# Substitutions in a nanobody designed against holo-[acyl-carrier-protein] synthase

Target, holo-[acyl-carrier-protein] synthase from Flavonifractor: MVVGIGTDIVTKTELRPEWLKPEDPFCHATFTAMEQREGAERRDRHSYFCGRFAAKEAVFKTLGLPTDTRLPLREIEILGGDLSAPAVRLHASAAEAARRRGIRSILLTLTHNADYTVAFALAQGGPNSNEEELWQT

Starting nanobody (VHH): QVQLQESGGGLVQAGGSLRLSCAASGFTVSDYDNGWYRQAPGKEREFVAWIEKSGSIRYADSVKGRFTISRDNAKNTVYLQMNSLKPEDTAVYYCARLVGGASGRGYYWGQGTQVTVSS

Numbering is sequential along each chain and follows no antibody scheme. All structures and effects on binding described here were inferred by computation, not observed experimentally.

The target site combined hydrophobic helical residues (W19, P25, F26, F53, F60 and L73) with charged ones, including E14, D24, E57 and R70. In the starting nanobody, CDR1 met target R70, while CDR2 and the framework lay around target P25. CDR3 reached across the aromatic residues, from target W19 to F60.

## 1. D31W and Y107V

The mutant carrying D31W in CDR1 and Y107V in CDR3 ranked far worse than the starting design. Binder D31 had only grazed target R70, whereas Y107 had rested against target W19 and F26, hydrogen bonding to D24 and the F26 backbone. No reliable pose emerged. Loss of the aromatic ring was a plausible cause, although the added bulk at position 31 may also have mattered.

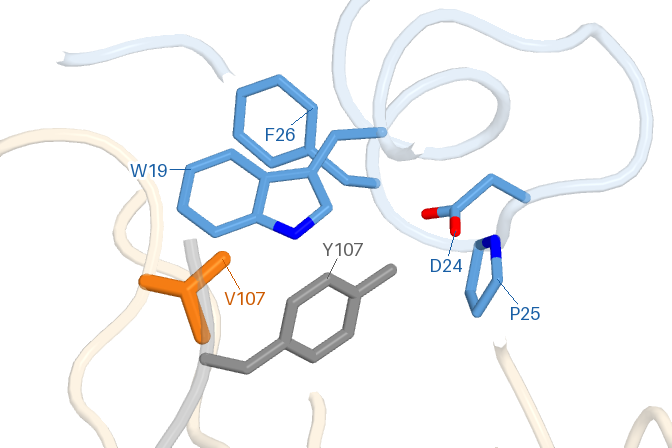
Y107V beside target W19, D24, P25 and F26, with the old side chain gray, the new one orange and target residues blue. These views use one predicted model apiece and draw its polar contacts as dashes; the text counts only contacts that most of the models share.

## 2. R58E, G104A and G106T

Combining R58E in CDR2 with G104A and G106T in CDR3 was strongly disfavored by the calculation, and the complex could not be modelled confidently. Binder R58 had contacted target H28 and hydrogen bonded to the E23 backbone, while both glycines skimmed target F26. Glutamate may have been repelled near target E23 and D24, or the larger CDR3 residues may have distorted the loop.

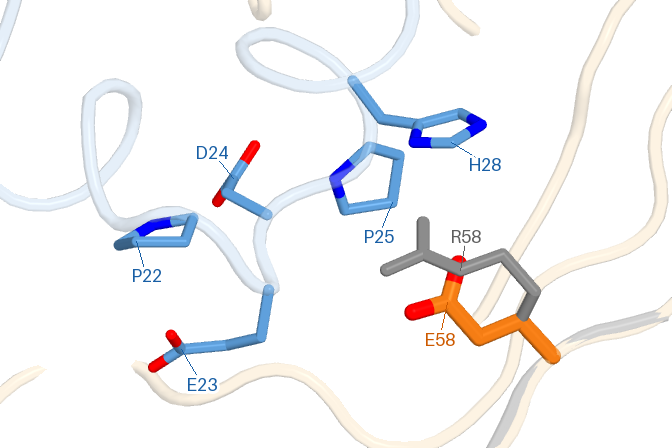
R58E, overlaid on the earlier design's pose, near target P22, E23, D24 and H28.

## 3. R58Y and L98W

R58Y with the CDR3 substitution L98W gave a much poorer predicted binder, whose placement was uncertain. Tyrosine removed the positive charge near target E23, and tryptophan may have been too large where leucine had fitted against target F26. Their effects could not be separated.

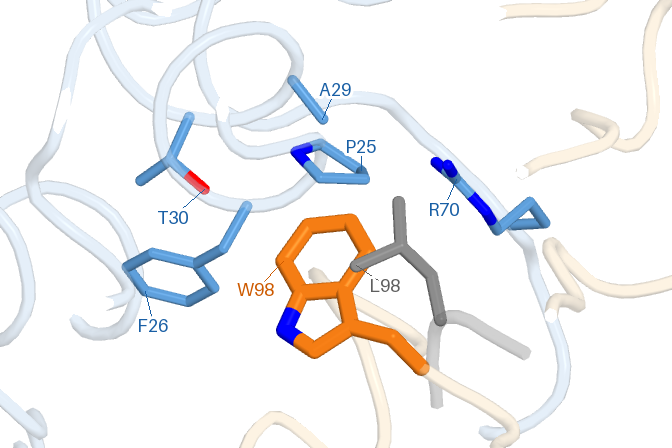
L98W with target P25, F26, A29, T30 and R70.

## 4. W50V, L98K and Y107N

Together, W50V in CDR2, L98K and Y107N were predicted to diminish binding sharply. The original side chains had covered target W19, P25 and F26. Smaller or more polar replacements probably suited this hydrophobic patch poorly, and no dependable pose was found.

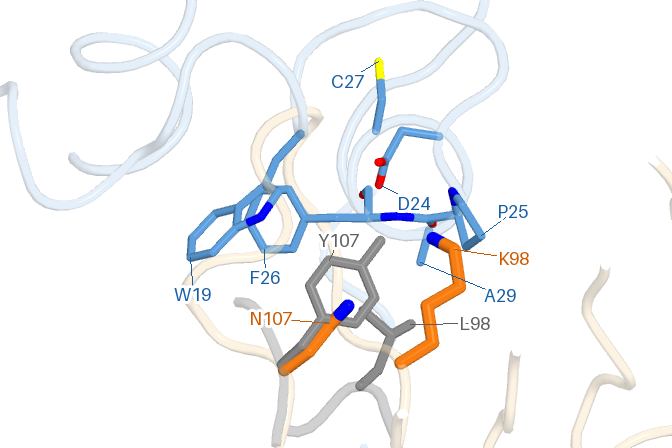
Y107N and L98K, superimposed on the earlier design's pose, near target W19, D24, P25 and F26.

## 5. W50S

W50S alone ranked far worse, leaving the starting sequence as the working design. Binder W50 had lain against target P25, and the mutant lacked a convincing pose. Aromatic faces pair well with proline rings, and serine presumably offered too little surface to do the same.

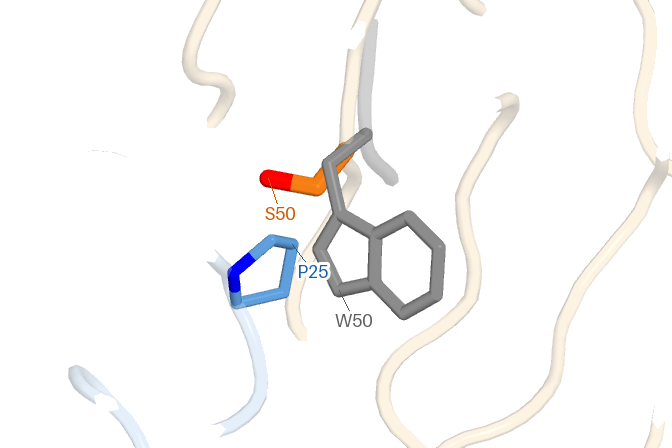
W50S beside target P25.

## 6. G101P, S103R and Y107F

The CDR3 substitutions G101P, S103R and Y107F ranked far better and were all carried forward. Where glycine had brushed target T69 to L71, P101 nestled against target F60, L71 and L73. Binder R103 made firmer contact with target T67 than serine had. F107 stayed against target W19 and F26 but gave up the tyrosine's hydrogen bonds.

Elsewhere, binder D31 settled against target R70, and the A102 backbone gained a hydrogen bond to target E57. Added hydrophobic contact and a stiffer loop could explain the gain, but no substitution was tested alone.

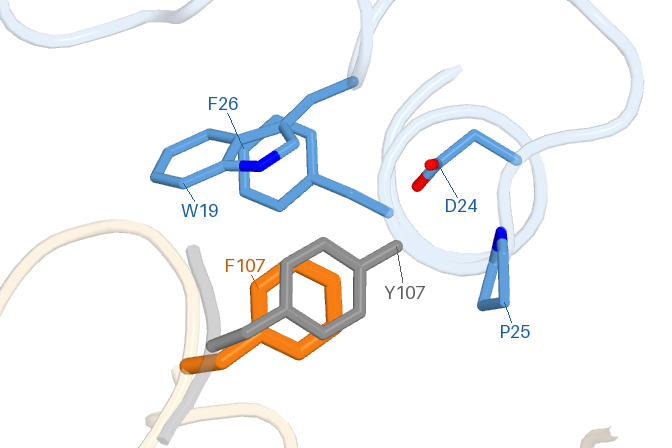
Y107F with target W19, D24, P25 and F26.

## 7. R105L

R105L in CDR3 was predicted to boost binding and entered the working design. Arginine had formed salt bridges with target D8, E14 and E57 and a hydrogen bond to the I9 backbone. Leucine lost these, kept the packing against target E14, L15 and F53, and added W19 and F26. Filling this largely nonpolar pocket was apparently worth more than the salt bridges, perhaps because burying a charge requires stripping away water.

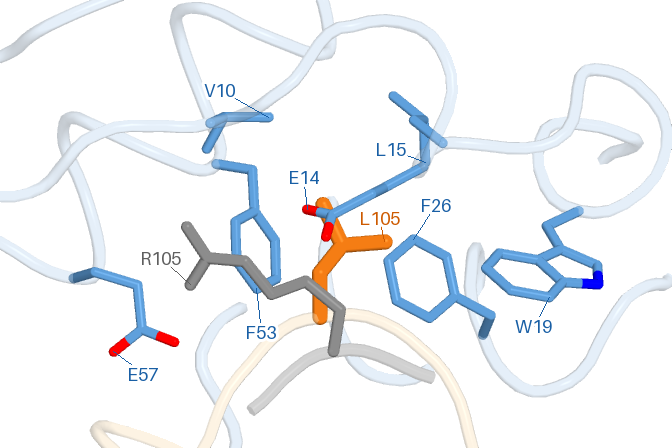
R105L among target E14, L15, W19, F26, F53 and E57.

## 8. K53S, L105R and F107Y

K53S in CDR2, with the reversions L105R and F107Y, ranked worse than the working design. Position 53 lost its faint contact with target R70. Binder R105 recovered salt bridges to target D8 and E14 but left W19 and F26, while Y107 regained its hydrogen bonds. The restored polar contacts seemingly did not make up for the missing leucine.

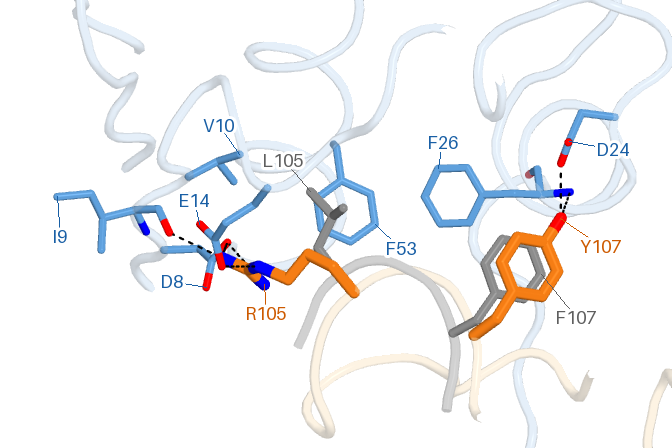
L105R and F107Y with target D8, E14, D24, F26 and F53.

## 9. L98S

The calculation strongly disfavored L98S and yielded no trustworthy pose. This single substitution showed the value of binder L98, whose nonpolar contact with target F26 a small, polar serine probably could not replace.

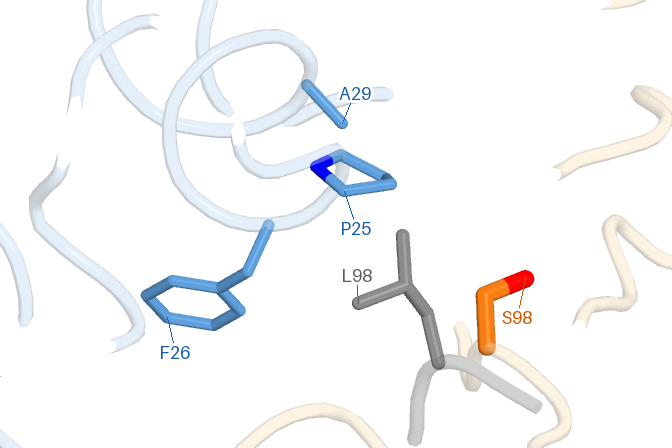
L98S near target P25, F26 and A29.

## 10. W50L, G100A and R103L

The mutant with W50L, G100A and R103L was a far poorer predicted binder and could not be placed reliably. Previously, binder W50 had covered target P25, G100 in CDR3 had grazed target E57, and R103 had hydrogen bonded to target T67. Losing the tryptophan was a likely contributor, given W50S, though the other substitutions may have added to the cost.

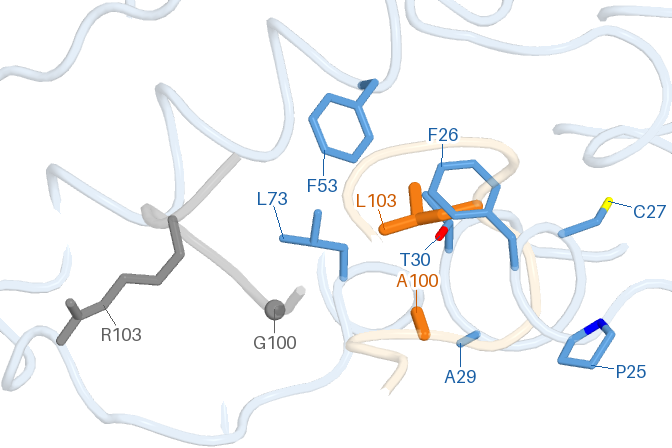
R103L and G100A, laid onto the earlier design's pose, with target P25, F26, F53 and L73.

## 11. A102P

A102P in CDR3 ranked worse. Proline kept the contact with target F60 and reached T67 and D68, but lost the backbone hydrogen bond to target E57, which now bonded to binder G104. The neighbouring P101 exchanged target F60 and L73 for R70. This suggested that a second proline pulled the loop away from its hydrophobic seat.

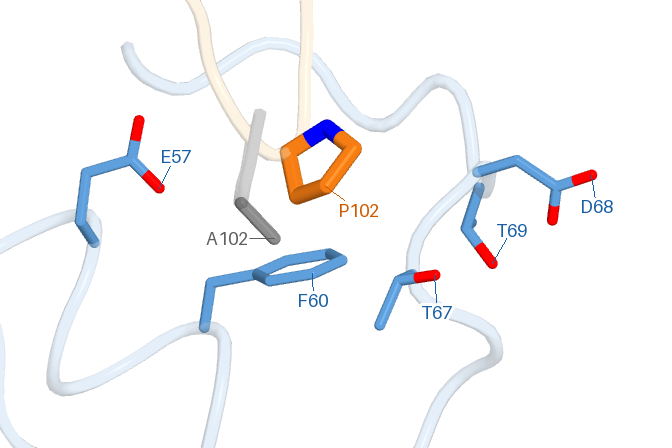
A102P with target E57, F60, T67 and D68.

## 12. K53Q, A102N and R103H

K53Q, A102N and R103H left predicted binding about unchanged and were not retained. Binder Q53 had no steady partner, and N102 still met target F60 without the backbone bond to E57. H103 kept only the hydrogen bond to the target T67 backbone. These positions appeared fairly tolerant, unless opposing effects cancelled.

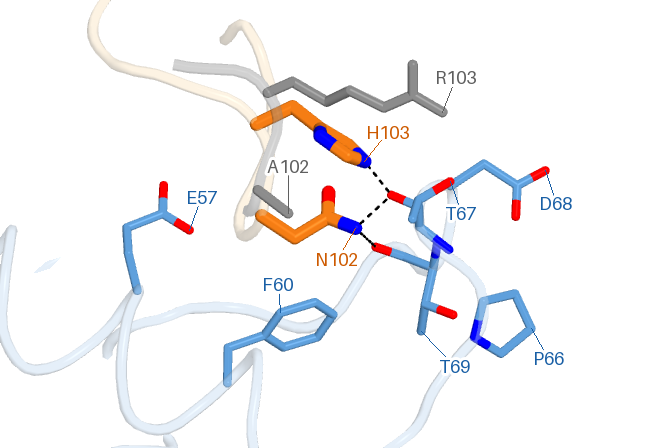
A102N and R103H near target E57, F60 and T67.

## 13. D31Q

D31Q ranked about level with the working design and was not carried forward. Glutamine remained against target R70 and added a hydrogen bond to it through the binder backbone. The extra bond brought no clear benefit, possibly because a complementary negative charge was lost.

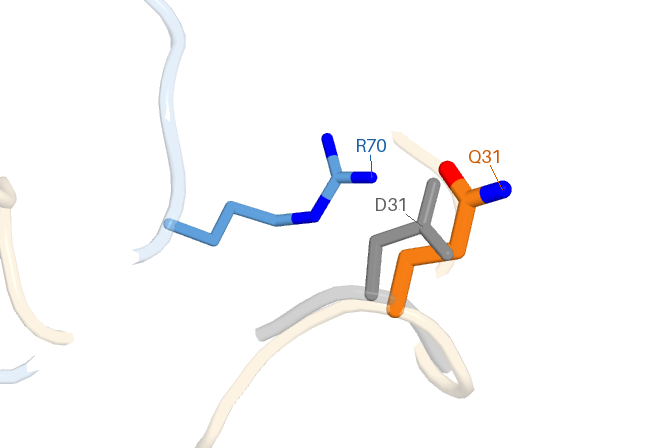
D31Q beside target R70.

## 14. E52S

E52S in CDR2 was predicted to diminish binding greatly. Glutamate had made only marginal contact with target H28, and serine made no lasting contact. The contacts did not explain so large an effect.

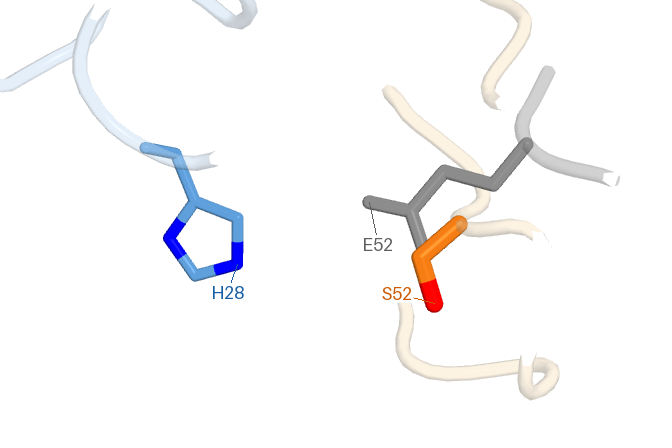
E52S beside target H28.

## 15. Y32R and F107M

Pairing Y32R in CDR1 with F107M ranked far worse and left the pose unresolved. Arginine introduced a like charge where tyrosine had leaned on target R70, and methionine removed the ring facing target W19 and F26. Either could have been responsible.

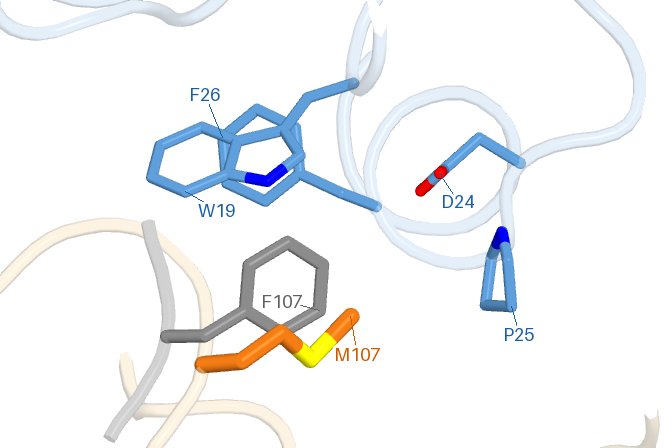
F107M with target W19, D24, P25 and F26.

## 16. P101S and L105R

P101S with L105R was heavily disfavored by the calculation. Serine lost the proline's hold on target F60 and L73 and merely skimmed T67 and T69. Arginine again traded target W19 and F26 for salt bridges. Because the arginine–leucine exchange alone had made a smaller difference in mutant 7, losing P101 probably added to the penalty.

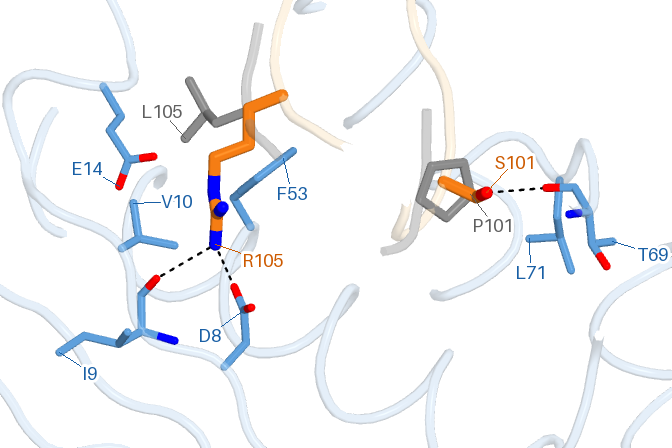
L105R and P101S with target D8, E14, F53, T69 and L71.

## 17. Y32S, G100R and G106R

Y32S, G100R and G106R produced a much poorer predicted binder with no well-defined pose. Serine shortened the side chain facing target R70. Binder G100 had lightly touched target E57, and G106 target W19 and F26. Arginines there may have crowded the interface or prevented a loop shape that depended on glycine.

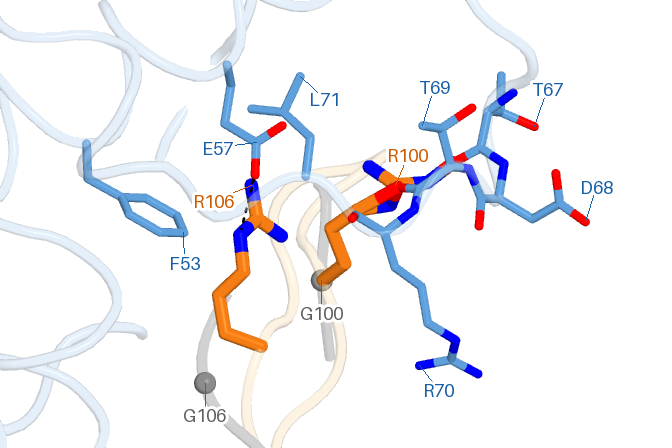
G100R and G106R with target F53, E57, T67 and R70.

## 18. Y32N and R103N

Y32N with R103N ranked better, and both joined the working design. Binder N32 kept the contact with target R70 and added a hydrogen bond, while N103 retained just the bond to the target T67 backbone. Binder A102 gained contact with target K61, although target R70 lost its packing with binder D31 and lay near the like-charged binder R97. Compact, neutral amides may have suited this target loop, but neither substitution could be credited alone.

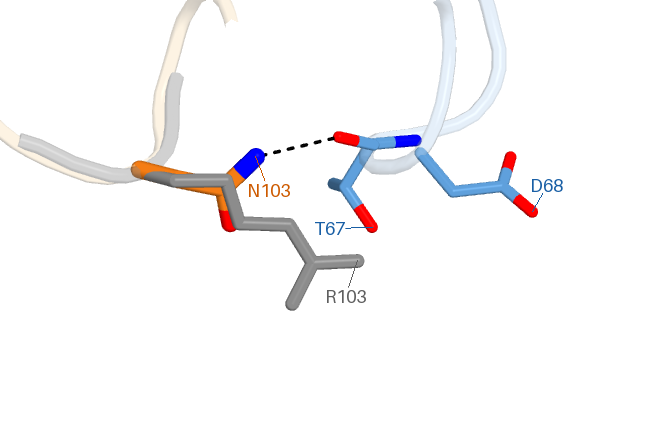
R103N beside target T67 and D68.

## The final design and what the target favors

The best design overall was mutant 18: QVQLQESGGGLVQAGGSLRLSCAASGFTVSDNDNGWYRQAPGKEREFVAWIEKSGSIRYADSVKGRFTISRDNAKNTVYLQMNSLKPEDTAVYYCARLVGPANGLGFYWGQGTQVTVSS

It differed from the start by Y32N, G101P, S103N, R105L and Y107F. It ranked far better than the start, and its interface was predicted with confidence.

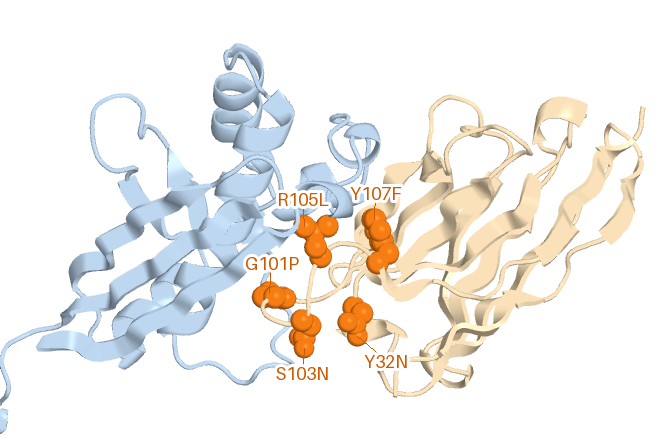
The whole final complex, with the target pale blue, the binder pale orange and side chains that differ from the start as orange spheres.

The predictions chiefly favored nonpolar coverage of the target's hydrophobic surface. Single substitutions supported binder W50 against target P25, L98 against target F26, and L105 among target L15, W19, F26 and F53. Combined substitutions also pointed to proline at binder position 101, against target F60 and L73, and an aromatic ring at 107, against target W19 and F26.

Around this core, the calculation favored asparagines at binder positions 32 and 103 as a pair, hydrogen bonding to target R70 and T67. Binder R58 bonded to the target backbone at P22 and E23, and E52 was worth keeping for reasons that remained unclear. Framework residues Y37, E44 and F47 also contacted the target but were never varied.

The predictions argued against serine at binder positions 50, 52 or 98, proline at 102, and arginine at 105 despite its salt bridges. Replacing the CDR3 glycines at 100, 104 and 106 was also disfavored, though only ever tested alongside other substitutions.